# Editing a nanobody against the toxin RelG

The starting nanobody covers a largely hydrophobic stretch near the N-terminus of the bacterial toxin RelG, along with a neighbouring loop and the edge of a helix.

Target sequence: MKWSVVLVWTIEFAATAENELSKLDKSAAKRILKFLKERVATDPRSSGKALRGDYARLWRYRIGDYRVICEIRDQTVSVLVVRIGHRKEVYR

Starting binder: EVQLVESGGGLVQPGGSLTLSCAASGFTISSRVMAWYRQAPGKKRELVAGIDSDGDTDYMDSVKGRFTISRDNAKNSVYLQMNSLRAEDTAVYYCATNVLLPDDDGLFILGILWGQGTLVTVSS

However plausible they look, all structures and binding effects here are computed, not measured. Residues are numbered sequentially along each chain, not by an antibody scheme.

Binder V33, A35, N98 and I112 gather around target L7, while framework residues Y37, R45 and W114 meet target V77. Each candidate is compared with the baseline, the best design so far.

## V33P/D58E/D105Q

How does binding shift, if at all, with V33P/D58E/D105Q?

Result: It is predicted to shift downward. In the baseline, binder V33 rests on target V5 and L7, binder D58 lies against target M1 and hydrogen-bonds to the K2 backbone, and binder D105 has no steady partner. Proline may distort the backbone, but the candidate cannot be placed reliably and no single edit can be blamed.

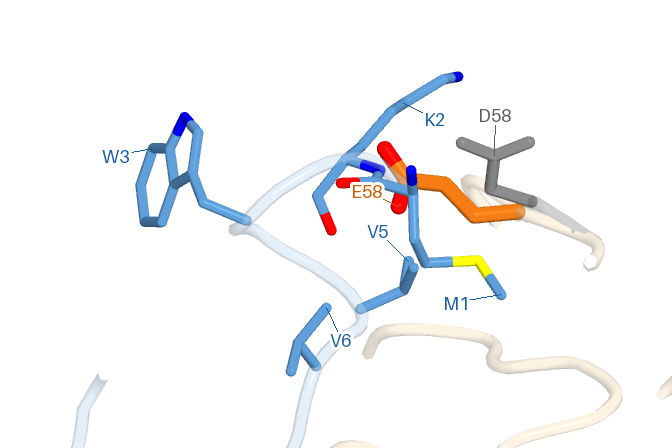
D58E on the baseline's pose, with the old side chain gray, the new one orange and target residues, including M1 and K2, blue. These views use one predicted model apiece and draw its polar contacts as dashes; the text counts only contacts that most of the models share.

## D52G/T97K/F108N

Say we build in D52G/T97K/F108N. Gain, loss or no real change?

Result: A predicted loss. Binder D52 only grazes target S4 and V5, binder T97 grazes target L7, and binder F108 makes no consistent contact. These sparse contacts do not explain the loss, and the new pose is uncertain.

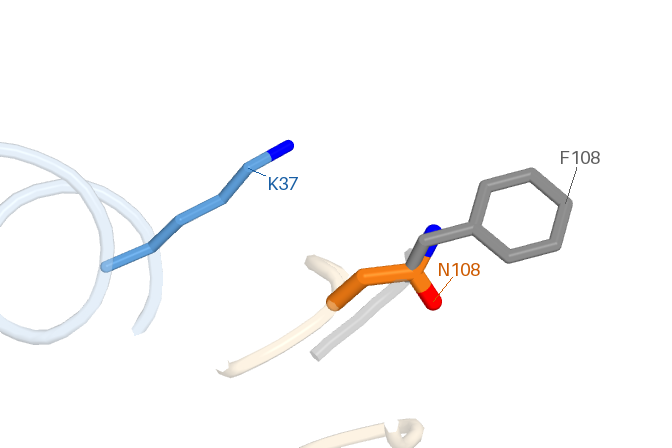
F108N on the baseline's pose, near target K37.

## I109F/L110F/G111Y

In what direction, if any, does I109F/L110F/G111Y move binding?

Result: Sharply upward in the prediction, and this becomes the baseline. Binder I109 had no steady partner, whereas F109 nestles among target I11, L33, L36 and K37. Binder F110 trades packing on target V8 for light contact with W9 and T10, and binder Y111 leans on target T10, which glycine only brushed. Binder F108 also gains a backbone hydrogen bond to target K37.

A phenyl ring plausibly suits this patch of aliphatic side chains and the lysine's hydrocarbon stem, though this candidate alone cannot divide the credit.

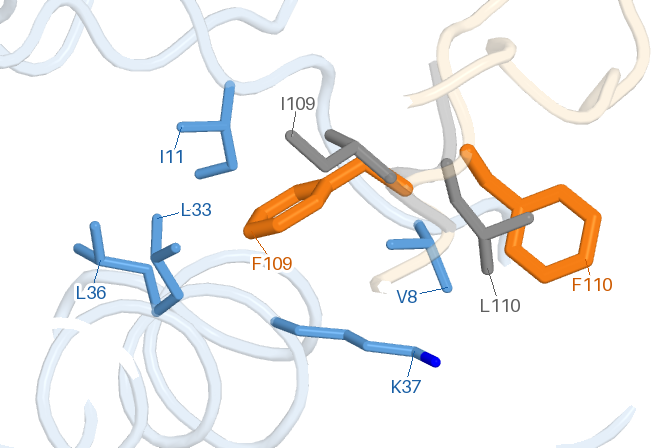
I109F and L110F with target V8, I11, L33, L36 and K37.

## D56N/F109Y/F110Y

Should we expect D56N/F109Y/F110Y to leave binding intact, or change it?

Result: Expect a change, much for the worse. Binder D56 only skims target V5, and F110 is also lightly engaged. Adding a hydroxyl to binder F109 among the target's hydrophobic residues could be costly, but with combined edits and no dependable pose, that is conjecture.

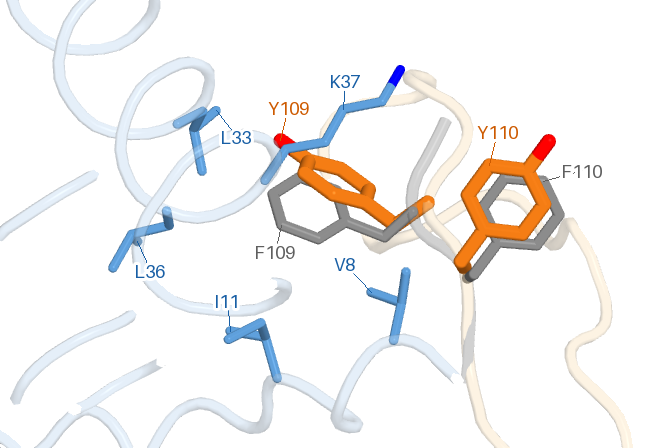
F109Y and F110Y on the baseline's pose, with target V8, I11, L33, L36 and K37.

## F109E

How does binding shift, if at all, with F109E?

Result: Predicted binding shifts far downward. The ring that filled the patch at target I11, L33, L36 and K37 is gone, and no clear pose emerges. A carboxylate would probably shed water there with little compensation.

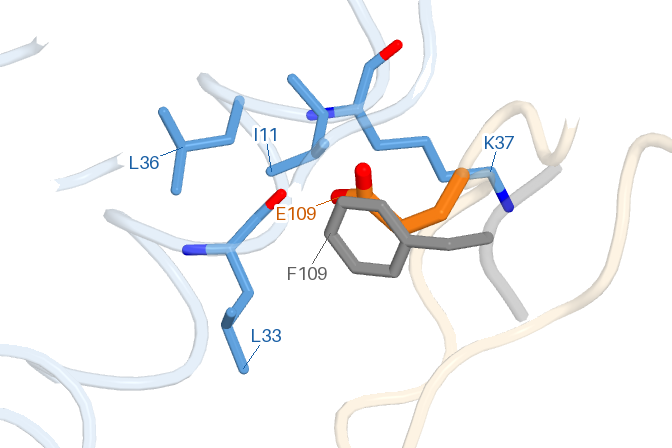
F109E on the baseline's pose, facing target I11, L33, L36 and K37.

## F109I

Say we restore isoleucine with F109I. Gain, loss or no real change?

Result: A large predicted loss. The candidate has no reliable placement despite keeping binder F110 and Y111, so the baseline depends on F109. Hydrophobicity alone seems insufficient: isoleucine may lack the reach and flat face to span target I11 and the helix.

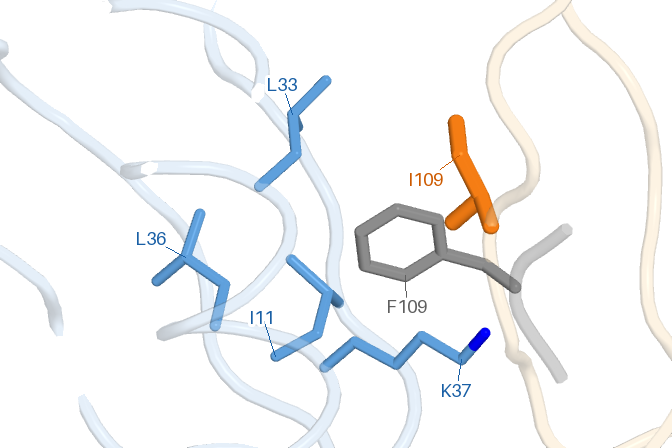
F109I beside target I11, L33, L36 and K37.

## V33I/F109I/I112L

In what direction, if any, does V33I/F109I/I112L move binding?

Result: Far downward, as modelled. In the baseline, binder V33 touches target V5 and L7, while binder I112 sits against target L7, V8 and V77 and hydrogen-bonds through its backbone to T10. The new contacts are uncertain. F109I is damaging alone, so the other edits cannot be judged.

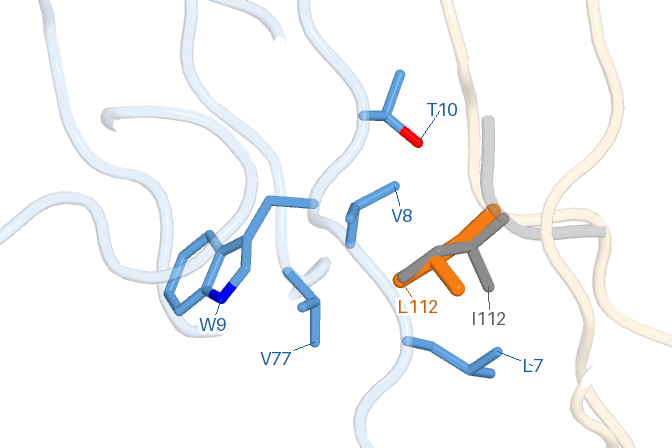
I112L among target L7, V8, T10 and V77.

## I51L/N98S/F110T

Should we expect I51L/N98S/F110T to preserve binding, or change it?

Result: Expect it to become much worse. Binder N98 lies against target L7 and V8 and hydrogen-bonds to the V8 backbone, whereas binder I51 and F110 make only glancing contacts. Serine may be too short to keep that bond, but the edit is not isolated and the pose is unresolved.

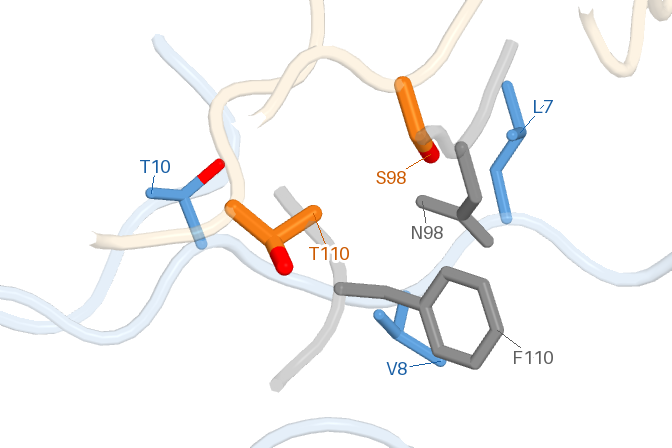
N98S and F110T with target L7, V8 and T10.

## G50S

How does binding shift, if at all, with G50S?

Result: It shifts steeply downward in the prediction. Binder G50 just brushes target V5, and the serine version finds no convincing pose. There may be no room for a side chain, or the backbone may need glycine's flexibility.

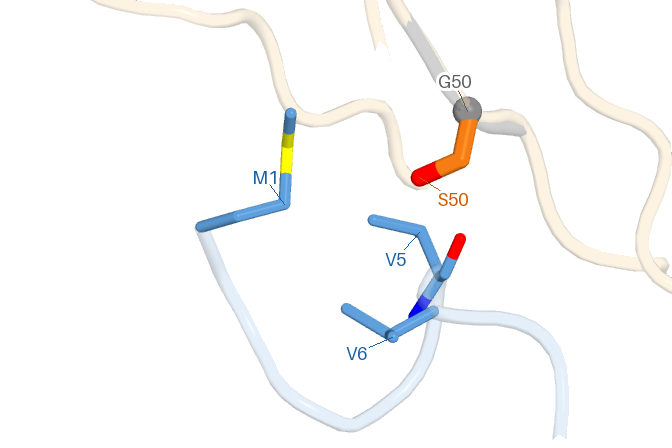
G50S on the baseline's pose, near target M1, V5 and V6.

## D58P/Y111G/I112R

Say we introduce D58P/Y111G/I112R. Gain, loss or no real change?

Result: A heavy computed loss. The edits replace binder side chains that meet target M1 and K2, target T10, and target L7, V8 and V77, respectively. Arginine's charge seems ill suited to that last, hydrophobic group, but the pose is uncertain and any of the edits could contribute.

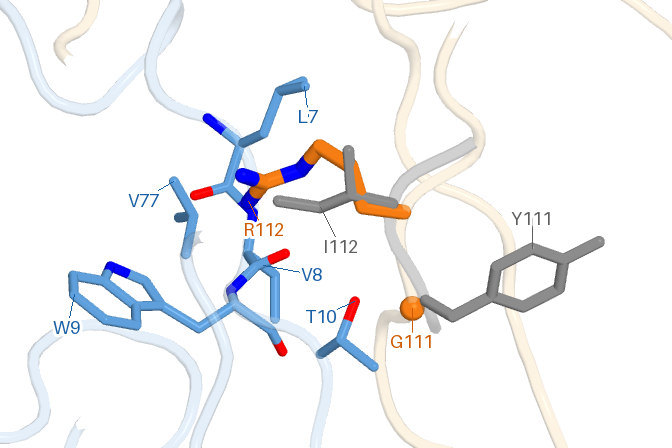
I112R and Y111G on the baseline's pose, with target L7, V8, T10 and V77.

## F108E

In what direction, if any, does F108E move binding?

Result: Strongly downward, by prediction. Binder F108 bonds to target K37 through its backbone, which glutamate could also do, so the contacts leave this unexplained. The candidate has no trustworthy pose; perhaps the ring helps shape CDR3.

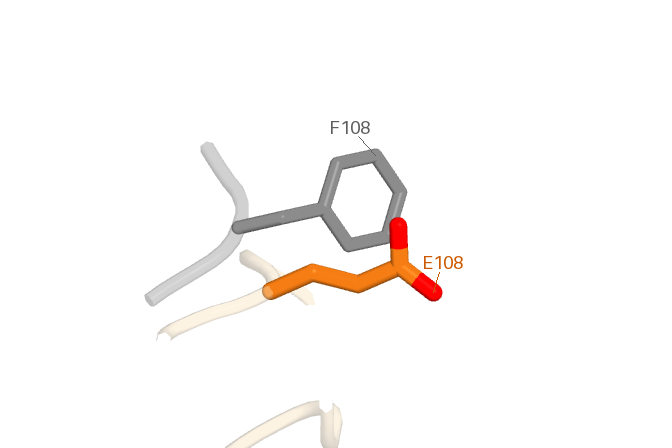
F108E on the baseline's pose, with no target residue near enough to draw.

## F109V

Should we expect F109V to leave binding intact, or change it?

Result: Expect a large change for the worse. No pose is well supported. Valine, smaller still than isoleucine, probably cannot cover target I11, L33, L36 and K37 as phenylalanine does.

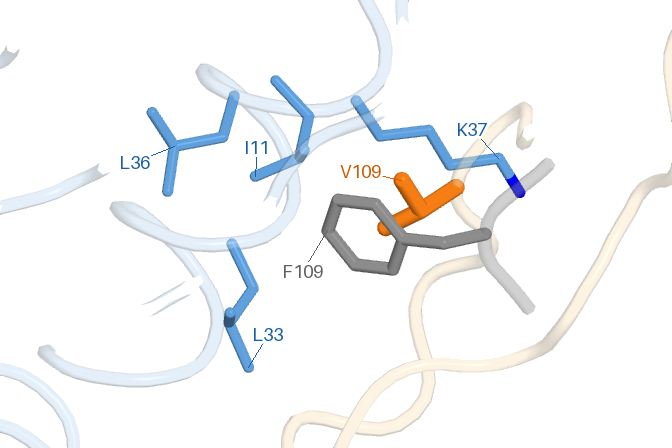
F109V on the baseline's pose, with target I11, L33, L36 and K37.

## Y111Q

How does binding shift, if at all, with Y111Q?

Result: Modelled binding shifts far downward. Binder Y111 rests on target T10, while the glutamine version cannot be positioned with confidence. A broad, rigid ring may cover this strand better than a flexible polar chain.

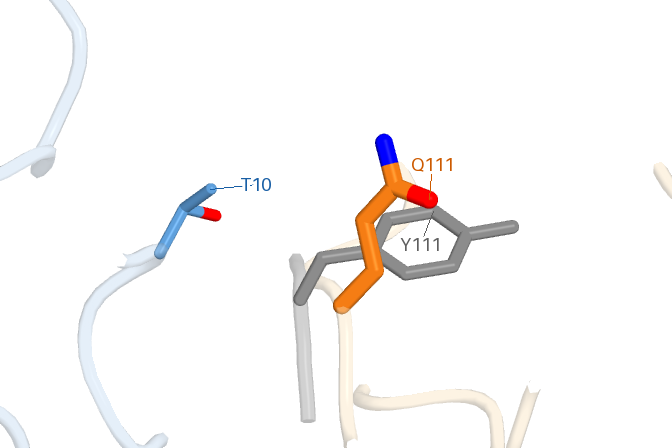
Y111Q on the baseline's pose, next to target T10.

## L100P

Say we make L100P. Gain, loss or no real change?

Result: A predicted gain, and L100P joins I109F/L110F/G111Y in the baseline. Neither leucine nor proline here steadily touches the target, and binder Y37 loses its contact with target L7, so contacts do not account for the gain. Proline may stiffen CDR3 in a useful shape.

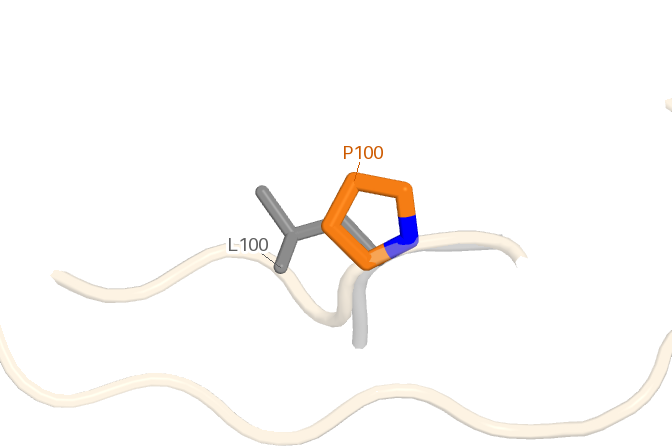
L100P, with no target residue near enough to draw.

## L107I

In what direction, if any, does L107I move binding?

Result: Predicted binding stays about where it is, and the baseline keeps L107. Leucine contacts target L33, and isoleucine reaches target K30 as well. The similar side chains appear interchangeable despite the added contact.

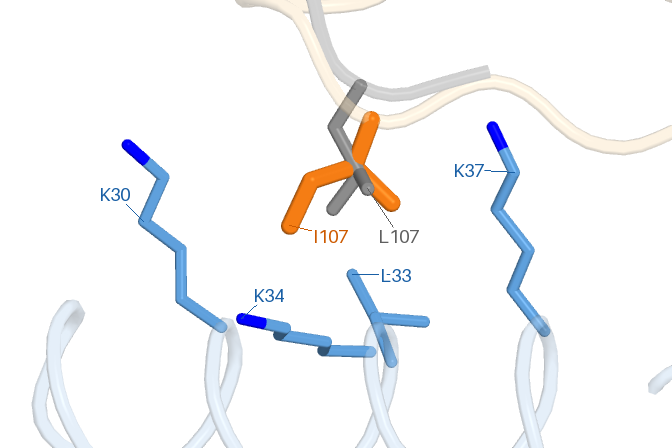
L107I beside target K30, L33, K34 and K37.

## V33E

Should we expect V33E to preserve binding, or change it?

Result: Expect a change, far for the worse. Binder V33 contacts target V5 and L7, but E33 keeps only V5. Binder L47 and D58 move from target M1 to W3, which binder M60 also meets, and the hydrogen bond to the target K2 backbone disappears. A charge on this hydrophobic surface probably unsettles the surrounding interface.

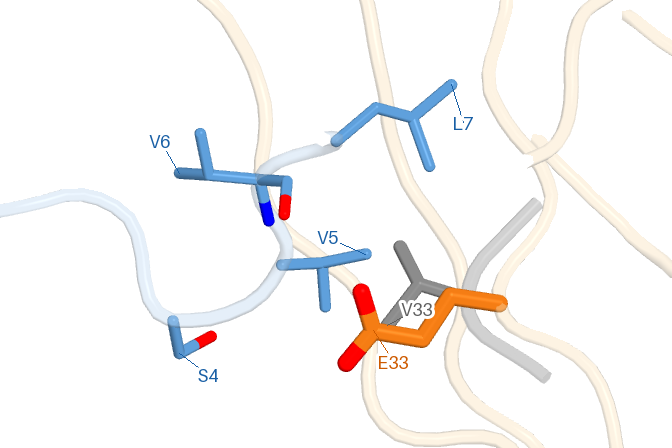
V33E with target S4, V5, V6 and L7.

## V33A/F109I/Y111N

How does binding shift, if at all, with V33A/F109I/Y111N?

Result: Computed binding drops sharply. Smaller side chains replace those that met target V5 and L7, the helix patch and target T10, and the pose is in doubt. This fits the earlier F109I result, though each edit's share is unknown.

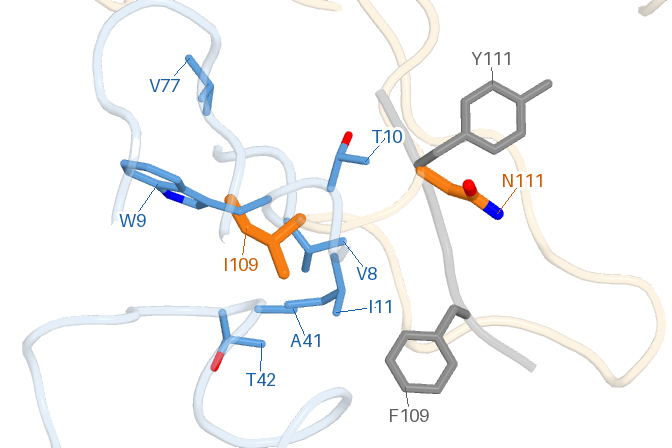
F109I and Y111N on the baseline's pose, with target residues including V8, W9, T10 and I11.

## D56E

Say we introduce D56E. Gain, loss or no real change?

Result: No real change is predicted, and the baseline keeps D56. Aspartate skims target K2 and V5, while the longer glutamate forms a salt bridge with K2, and binder Y37 regains target L7. Competition from water may leave the ion pair worth little.

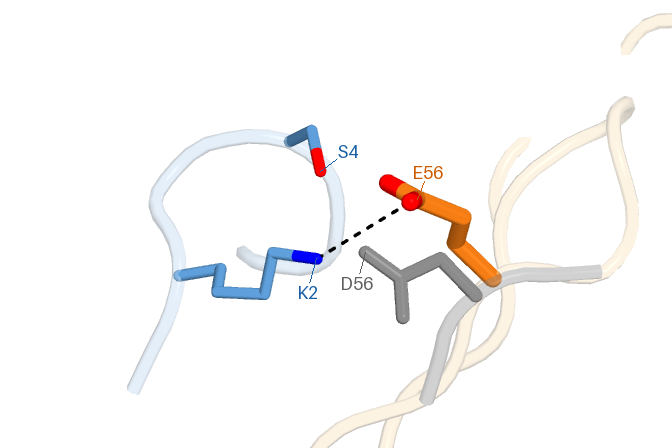
D56E near target K2 and S4.

## The resulting design

The best design carries L100P/I109F/L110F/G111Y. It is predicted to bind far better than the start, with moderate confidence in its modelled interface.

Final binder: EVQLVESGGGLVQPGGSLTLSCAASGFTISSRVMAWYRQAPGKKRELVAGIDSDGDTDYMDSVKGRFTISRDNAKNSVYLQMNSLRAEDTAVYYCATNVPLPDDDGLFFFYILWGQGTLVTVSS

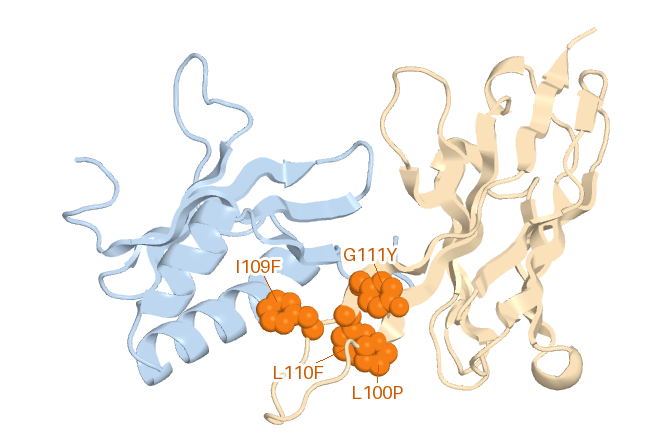
The whole final complex, with the target pale blue, the binder pale orange and side chains that differ from the start as orange spheres.

## What RelG wants from a binder

The predictions favor phenylalanine at binder position 109, against target I11, L33, L36 and K37, and tyrosine at 111, over target T10. They also favor binder F108 and P100, possibly for loop shape, with hydrophobic V33 on target V5 and L7 and glycine at binder position 50.

The modelled interface also rests on binder N98 and I112 along target L7 and V8, binder D58 at the target's N-terminus, and framework contacts with target D74, Q75 and V77, though none is tested alone. Binder positions 56 and 107 accept conservative edits without predicted benefit.

The predictions argue against glutamate at binder positions 33, 108 or 109, smaller branched side chains at 109, glutamine at 111 and serine at 50.